# Reshaping an antibody Fv against a DUF2442 protein

The target is a DUF2442 domain-containing protein from Chitinophagaceae, possibly a single domain of it. Its site combines aromatic and aliphatic side chains on strands with a run of acidic residues and flanking loops.

Target sequence: MNSVKEIKNKNQAINWVKDLSFNQLPKIENVAFIKDEIAFILNDGRVIYIPISWSKKLLKATISQRQNFKNNGIHVFWDDIDEIIGVKNILFGKELFL

Starting Fv: VH: QVQLTESGPGLVAPSQSLSITCTVSGFSISENNMHWVRQPPGKGLEWLVVIGSKGQTDYNSALKSRLSISKDNSKSQVFLKMNSLQTDDTAMYYCARFKVKDYWGQGTTLTVSS VL: DIELTQSPATLSVTPGDSVSLSCRASQSVYGFFHWYQQKSHESPRLLIKYGPVQTSGIPSRFSGSGSGTDFTLSINSVETEDFGMYFCQQGYKYPLTFGGGTKLEIK

This is the structural model for those sequences.
């Protein structure tokens, strides 16, 4: 996801998700890599697993690169591999990556 | 190595149109949103427009009637067109990618003068 | 449009001083808030992103703080290479907007 708000597209359902206020969403507390998945621990008590393969960059990354991230509660940043995952991606699916 | 290079006409007369090209290497514009930003001499930065990875666009509403953006993924080029130029459109024009890290071109100067 | 108001417009300091630059947004930007440095005849350089997050390769003397509408860029022990313009930017809502800038100059 870009460093700015997602651009709206023609699909009404996708636009609705992109328009959601971030204060209506849980925050990311922590991230862990477990086998072929990424576990996102959220402050509402849930843990959401996504396949690492959703990110080609994380899939190809070394263990050290995967561990080298920063988290602001809304996004997790992997500067060294040029990857970012947002809370909307975690909650609403892969398509918001692009 | 990432490189963004803007090219444009330099000097244009009022009421004419501007066409500027941003040529990108080091990442795919089919997978990234691309932005145009301008800066008048000695002044601040003004965001103009974005084109998304799938061709979706959003425009600065104050300029929307005069702006259009397009791209050619195969040539790795992003195109900005601005109509009805006036002297206050004189600025440095940058293309940029805003993501985990920013990439900015070095900019191209547009002067609008009779 | 979300208006960003930077203060002060100019900040004159001696190398070694610690300084703070302020930026206030007209509405909440939820951490889609960034700080840029721009030296003469150069493109802007991203320093601090998404609120307090440092960009890789940026000196640790730069830090960001604040939330919602009020944001601060802090420079601990200013070095001679730090003089130039500083802009805040919000990435929350289109159109994207920048503050008017703070000039950091040698006293």

Binder residues are marked HC (heavy chain) or LC (light chain), and unmarked residues are the target's. Numbering is sequential along each chain. All structures and binding effects here are computed, so experiments might show something different.

Initially, LC CDR2 lies across Asn72, His75 and Phe77, while HC CDR3 meets Asp82, Glu83 and Ile84. Both chains also touch the target's N-terminus. The starting Fv is the first running best, and each trial is built on and compared with the running best.

## Trial 1: LC Tyr50Asn + LC Ser56Glu

These CDR2 substitutions give a predicted loss and are discarded. LC Tyr50 lies against His75, Phe77 and Ile84, and LC Ser56 hydrogen-bonds to Asp79. The variant cannot be placed reliably, but asparagine offers much less nonpolar surface and glutamate could repel Asp79. Either might be responsible.

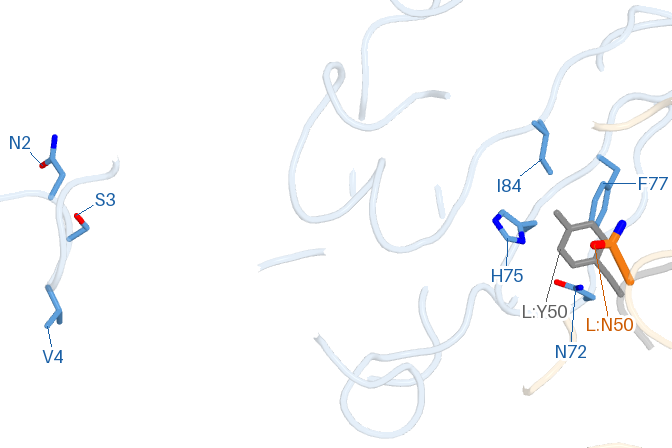
LC Tyr50Asn near His75, Phe77 and Ile84, with the old side chain gray, the new one orange and target residues blue. Only one of the repeated predictions is pictured each time, with dashes for its possible hydrogen bonds; the text counts only contacts that most of the models share.

## Trial 2: LC Lys49Leu + LC Ser56Ile

Computed binding goes down sharply, and the pair is dropped. Framework residue LC Lys49 rests against Phe77 and forms a salt bridge with Asp79, the partner of LC Ser56. The new pose is uncertain. Two hydrocarbon side chains may leave that carboxylate poorly compensated, though their effects cannot be separated.

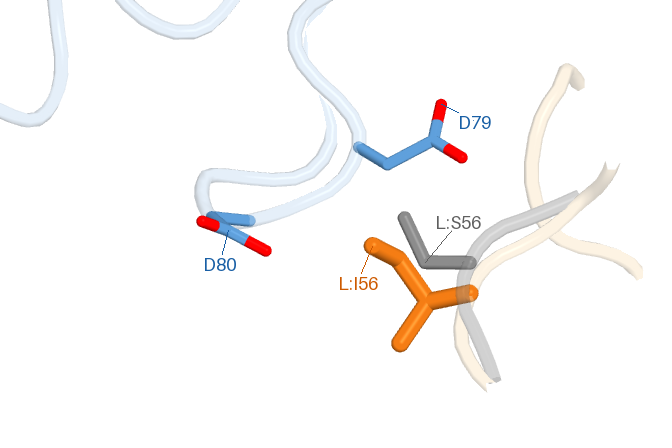
LC Ser56Ile near Asp79 and Asp80, with the variant overlaid on the earlier pose.

## Trial 3: HC Lys99Leu

Predicted affinity is essentially unchanged, so lysine stays. This CDR3 residue touches Ile84 and sits near the like charge of Lys57. Leucine keeps the Ile84 contact and removes the charge, but the backbone hydrogen bond to Ser3 disappears. These effects may offset one another.

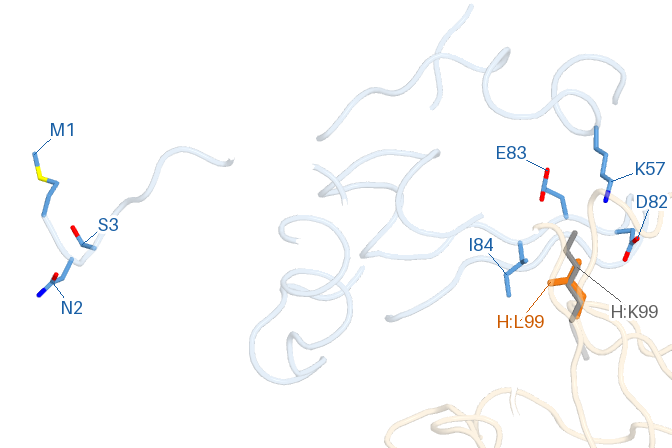
HC Lys99Leu beside Ser3, Lys57 and Ile84.

## Trial 4: HC Asn33Asp + HC Ser53Ala

Computed binding holds level, and neither substitution is kept. HC Asn33 in CDR1 hydrogen-bonds to Asn2, and HC Ser53 in CDR2 to the Leu98 backbone. Neither replacement makes a lasting contact, suggesting that these bonds to the target's termini contribute little.

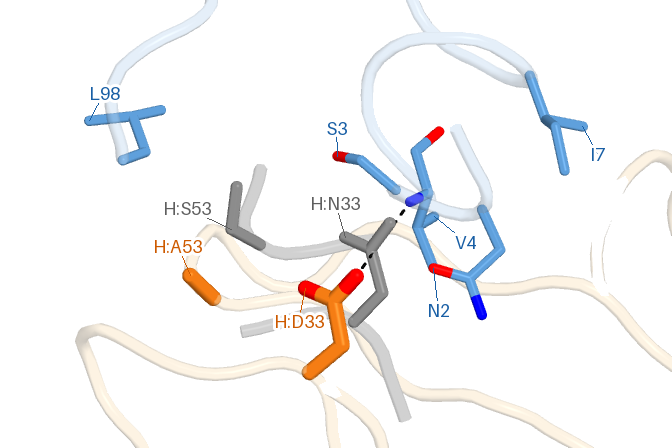
HC Asn33Asp + HC Ser53Ala near Asn2 and Leu98.

## Trial 5: LC Gln54Asp

There is no clear predicted gain or loss, and glutamine remains. This CDR2 position hydrogen-bonds to Lys70 through its backbone, which aspartate does equally well. The pose shifts, with HC Lys101 gaining a backbone bond to Asp82 and LC Val53 leaving Lys70.

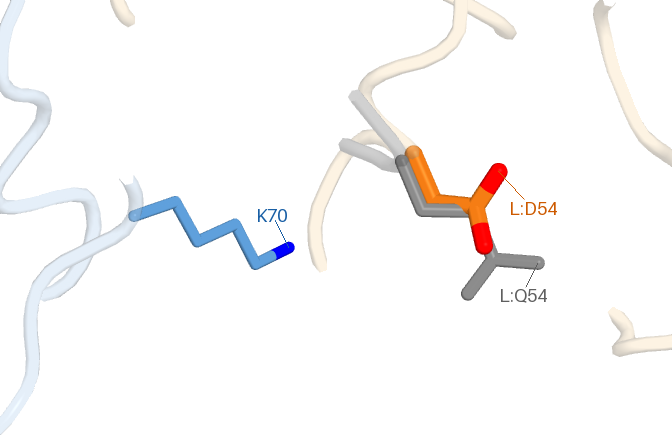
LC Gln54Asp beside Lys70.

## Trial 6: LC Ser56Lys

Predicted affinity stays about the same, so serine is retained. Lysine gives up the hydrogen bonds to Asp79 and forms a salt bridge with Asp80. One polar interaction apparently substitutes for another, so serine itself is not essential.

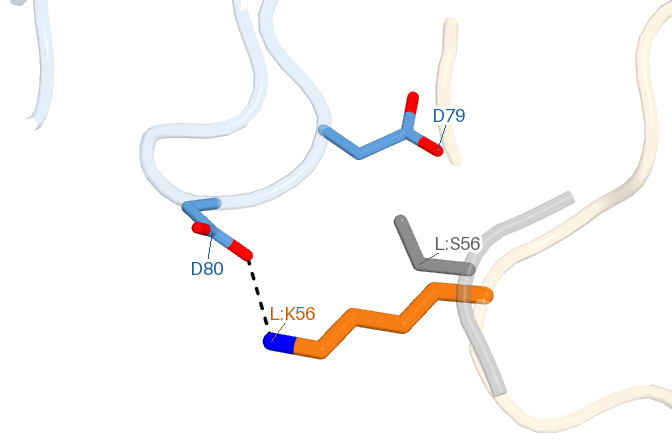
LC Ser56Lys near Asp79 and Asp80.

## Trial 7: LC Tyr50Lys + LC Tyr94His

The pair brings a large predicted loss and is set aside. LC Tyr94, in CDR3, touches Ile7 and hydrogen-bonds to the Lys5 backbone. No dependable pose emerges for the variant. Replacing the LC Tyr50 ring with a charged chain beside Phe77 and Ile84 is a plausible cause, but the histidine may contribute.

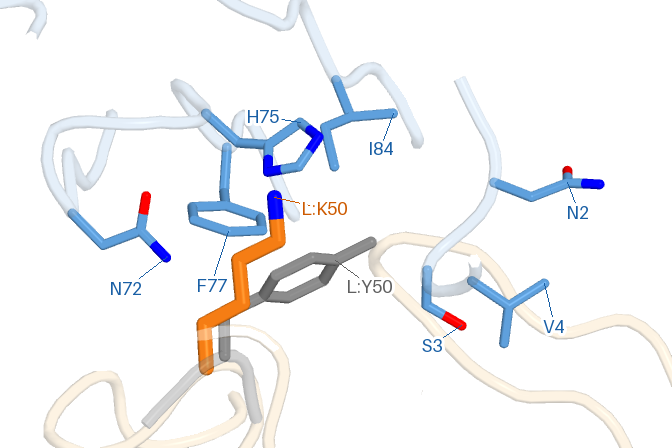
LC Tyr50Lys near His75, Phe77 and Ile84, with the variant overlaid on the earlier pose.

## Trial 8: HC Arg97Tyr + HC Phe98Met

Predicted affinity increases, and this CDR3 pair enters the running best. The arginine's salt bridge to Asp82 gives way to a tyrosine that both hydrogen-bonds to that residue and rests against it. Methionine loses the phenylalanine's contacts with Ser3 and Val4.

The pose also shifts, bringing HC Glu31 into a salt bridge with Lys56. A closer fit around Asp82 may outweigh the lost N-terminal contacts, but neither substitution can be credited alone.

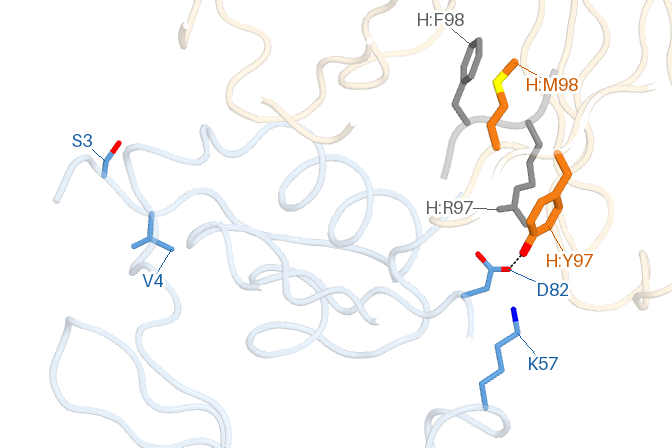
HC Arg97Tyr + HC Phe98Met with Ser3, Val4 and Asp82.

## Trial 9: LC Gly31Leu + LC Thr55Asp

Computed binding goes up, and both substitutions carry forward. In CDR1, glycine only grazes Asn72 and Ile74, whereas leucine has the reach to nestle against them. In CDR2, threonine has no persistent contact, and aspartate brings a like charge near Asp79. The added packing is the easier explanation, although the pair is not separated and neighboring CDR2 residues also regain contact with Lys70.

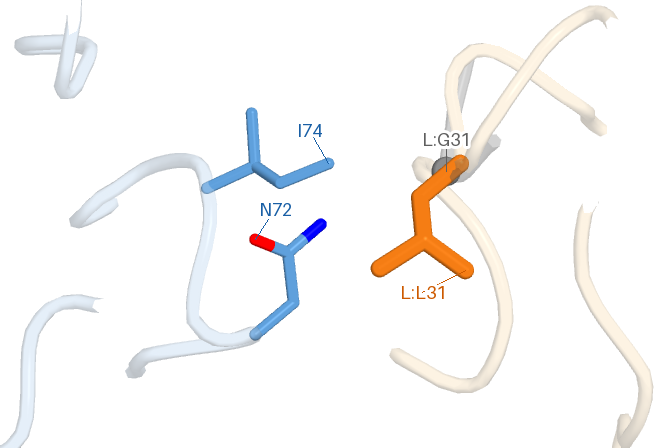
LC Gly31Leu beside Asn72 and Ile74.

## Trial 10: HC Glu31Lys + HC Lys99His

Predicted affinity hardly moves, leaving the running best as it is. HC Glu31, in CDR1, now only brushes Lys56, and lysine there finds no partner. At HC position 99, histidine loses the salt bridge that lysine now makes with Glu83, but keeps the Ile84 contact and adds hydrogen bonding and packing with Asp82. This looks like an even exchange.

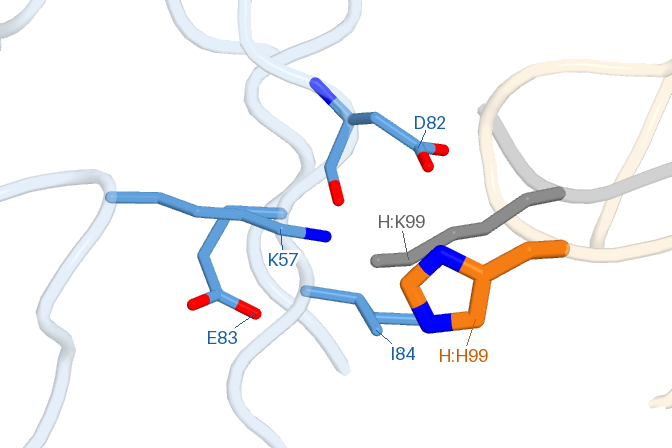
HC Lys99His among Lys57, Asp82, Glu83 and Ile84.

## Trial 11: HC Tyr97Trp + LC Asp55Glu

Predicted affinity is much lower, and the pair is rejected. Tryptophan still touches Asp82 but lacks the tyrosine's hydrogen bond, while glutamate keeps a negative charge near Asp79. HC Lys99, HC Val100 and HC Lys101 also lose hydrogen bonds to Asp82 or Asp79. The bulkier ring may unsettle CDR3, though the longer acid could share the blame.

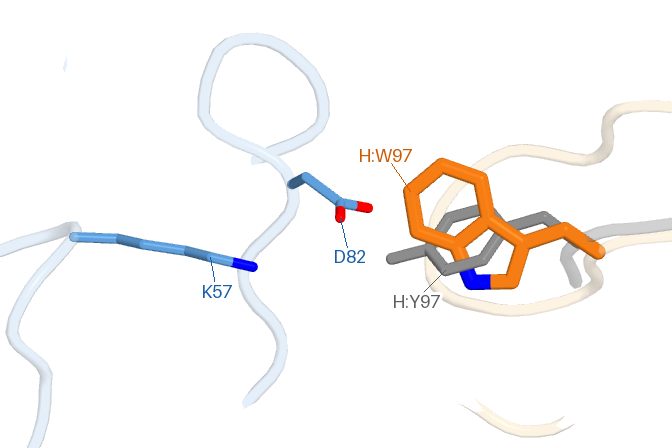
HC Tyr97Trp near Lys57 and Asp82.

## Trial 12: LC Gly91Ser

This CDR3 substitution yields a predicted gain and joins the running best. Neither residue makes a sustained target contact in the current pose, so direct contacts do not explain it. Elsewhere, HC Lys99 settles against Asp82 and LC Tyr30 against Ser21. Serine might act indirectly by restricting the loop's flexibility.

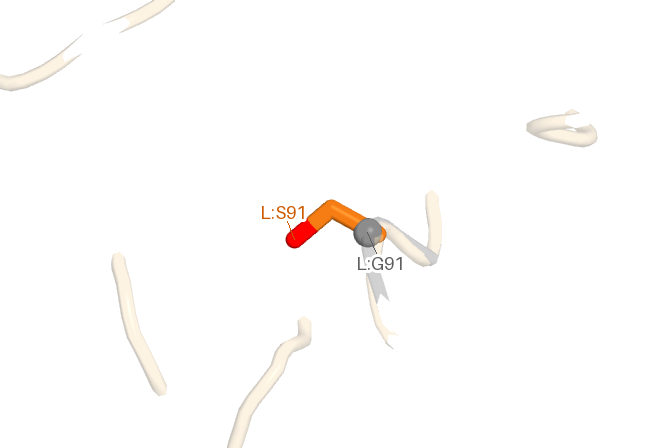
LC Gly91Ser, with no target residue close enough to be drawn.

## Trial 13: HC Lys99Tyr + LC Leu31Lys

Computed binding goes down steeply, so neither is adopted. HC Lys99 contacts Asp82, Glu83 and Ile84, and LC Leu31 contacts Asn72 and Ile74. The variant's placement is unreliable. Since leucine and histidine were tolerated at HC position 99, losing the charge seems an insufficient explanation. Tyrosine may be too bulky, or the new lysine may suit Ile74 poorly.

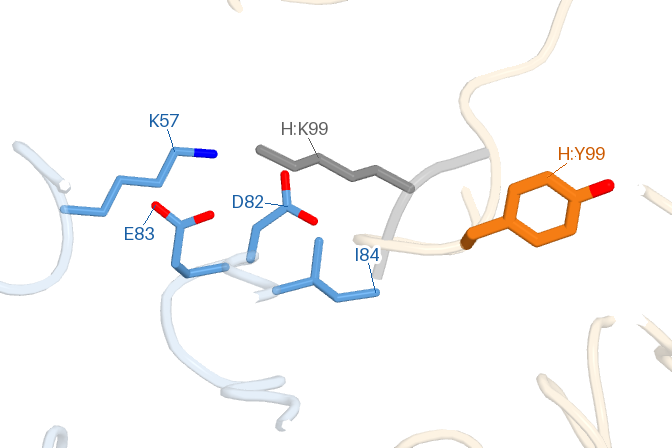
HC Lys99Tyr near Asp82, Glu83 and Ile84, with the variant overlaid on the earlier pose.

## Trial 14: LC Asp55Glu + LC Ser56His

Predicted affinity decreases, and the running best stands. Glutamate remains near the like charge of Asp79, while histidine only skims that residue, losing the serine's hydrogen bond. Unlike the earlier lysine, it finds no replacement partner. LC Val53 also leaves Phe77, so the pair may disturb the seating of CDR2.

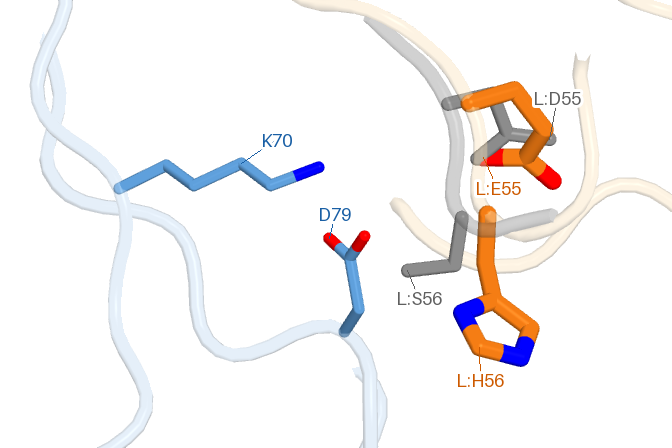
LC Asp55Glu + LC Ser56His near Lys70 and Asp79.

## Trial 15: LC Val53Phe

Predicted affinity is higher, and phenylalanine becomes part of the running best. Valine at this CDR2 position touches Lys70, Asn72 and Phe77. The ring keeps those contacts and reaches Asn71, probably covering the loop more fully. LC Phe32 also gains contact with Ile74, and the salt bridge from HC Glu31 to Lys56 returns.

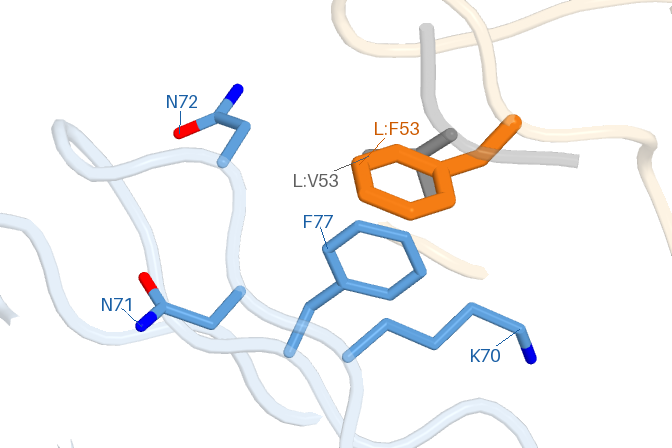
LC Val53Phe against Lys70, Asn71, Asn72 and Phe77.

## Trial 16: LC Tyr50Ser

The result is a large predicted loss, so tyrosine stays. Serine preserves the backbone hydrogen bond to Asn72 and still touches Phe77, but no longer reaches His75 or Ile84. This lone substitution suggests that the ring's broad packing is what matters, consistent with the earlier pairs containing asparagine or lysine here.

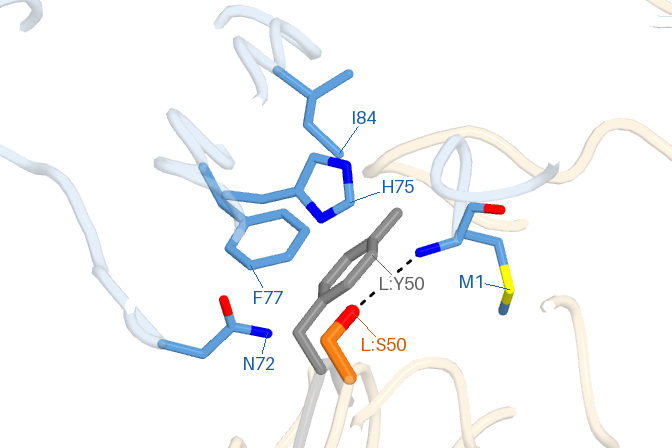
LC Tyr50Ser near Asn72, His75, Phe77 and Ile84.

## Trial 17: LC Asp55Arg + LC Tyr94Glu

Computed binding goes down, and both are discarded. Arginine removes the like charge near Asp79 but forms no stable interaction of its own. LC position 94 now lacks a regular target contact with either side chain. HC Lys101 loses its hydrogen bond to the Asp79 backbone, but otherwise the contacts offer little explanation.

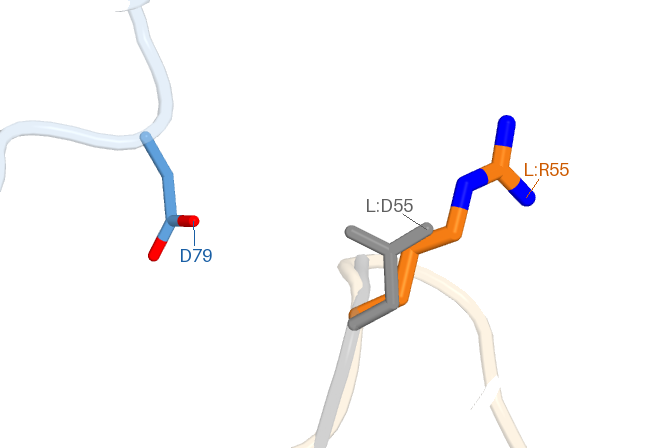
LC Asp55Arg near Asp79.

## Trial 18: HC Tyr97Val

Predicted affinity is lower, and tyrosine is kept. Valine loses both the hydrogen bond and the packing with Asp82. The contact from HC Val100 to Glu83 and the salt bridge from HC Glu31 to Lys56 also disappear. Taken with the arginine and tryptophan variants, this suggests that the position benefits from packing and hydrogen bonding together.

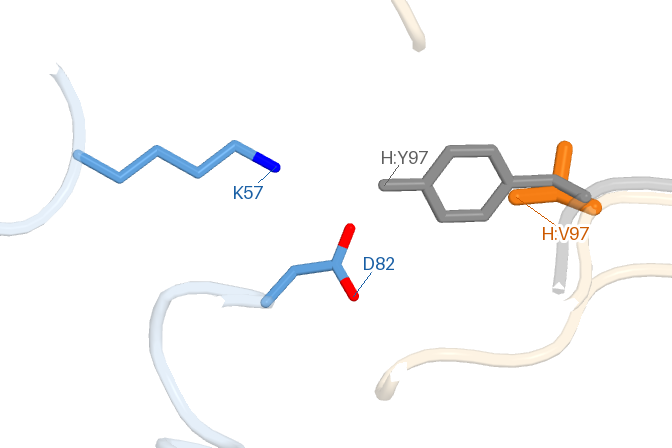
HC Tyr97Val near Lys57 and Asp82.

## The resulting design

The overall best comes from trial 15 and carries HC Arg97Tyr + HC Phe98Met + LC Gly31Leu + LC Val53Phe + LC Thr55Asp + LC Gly91Ser. Its predicted affinity is much higher than that of the starting Fv, and its interface is modelled with confidence. The initial contacts with the target's N-terminus are no longer part of it.

Final Fv: VH: QVQLTESGPGLVAPSQSLSITCTVSGFSISENNMHWVRQPPGKGLEWLVVIGSKGQTDYNSALKSRLSISKDNSKSQVFLKMNSLQTDDTAMYYCAYMKVKDYWGQGTTLTVSS VL: DIELTQSPATLSVTPGDSVSLSCRASQSVYLFFHWYQQKSHESPRLLIKYGPFQDSGIPSRFSGSGSGTDFTLSINSVETEDFGMYFCQQSYKYPLTFGGGTKLEIK

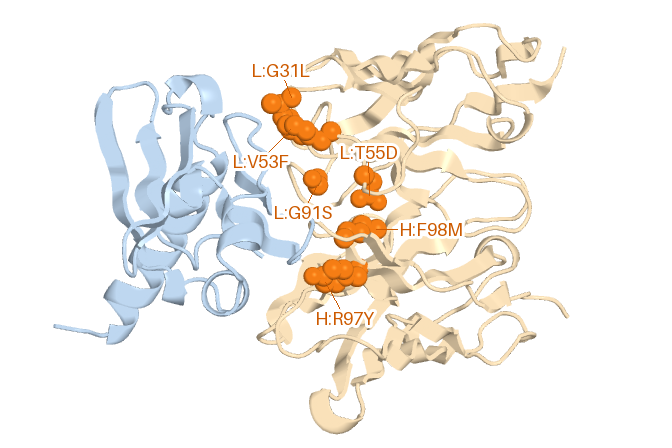
The whole final complex, with the target pale blue, the binder pale orange and side chains that differ from the start as orange spheres.

## What this target wants from a binder

The predictions favor aromatic coverage of the strand face and adjoining loop: LC Tyr50 against His75, Phe77 and Ile84, and LC Phe53 across Lys70 to Asn72 and Phe77. LC Tyr30 and LC Phe32 extend this surface to Phe22 and Ile74, though neither was varied. Leucine beside them at LC position 31 is favored, with evidence only from paired substitutions.

Along the acidic stretch, the predictions favor close packing combined with polar partners. HC Tyr97 supplies both at Asp82, supported by HC Val100 and HC Lys101. HC position 99 accepts lysine, leucine or histidine, all of which touch Ile84. LC Lys49 pairs with Asp79, and LC position 56 accepts serine or lysine, each with an acidic partner. Away from direct contact, serine is favored over glycine at LC position 91.

The clearest things to avoid are shrinking LC Tyr50 or HC Tyr97. Paired trials also caution against tryptophan at HC position 97, glutamate at LC position 55 and stripping Asp79 of its polar partners. Charge matching alone is a poor guide, since the design with the best predicted binding keeps LC Asp55 beside Asp79 and HC Lys99 beside Lys57.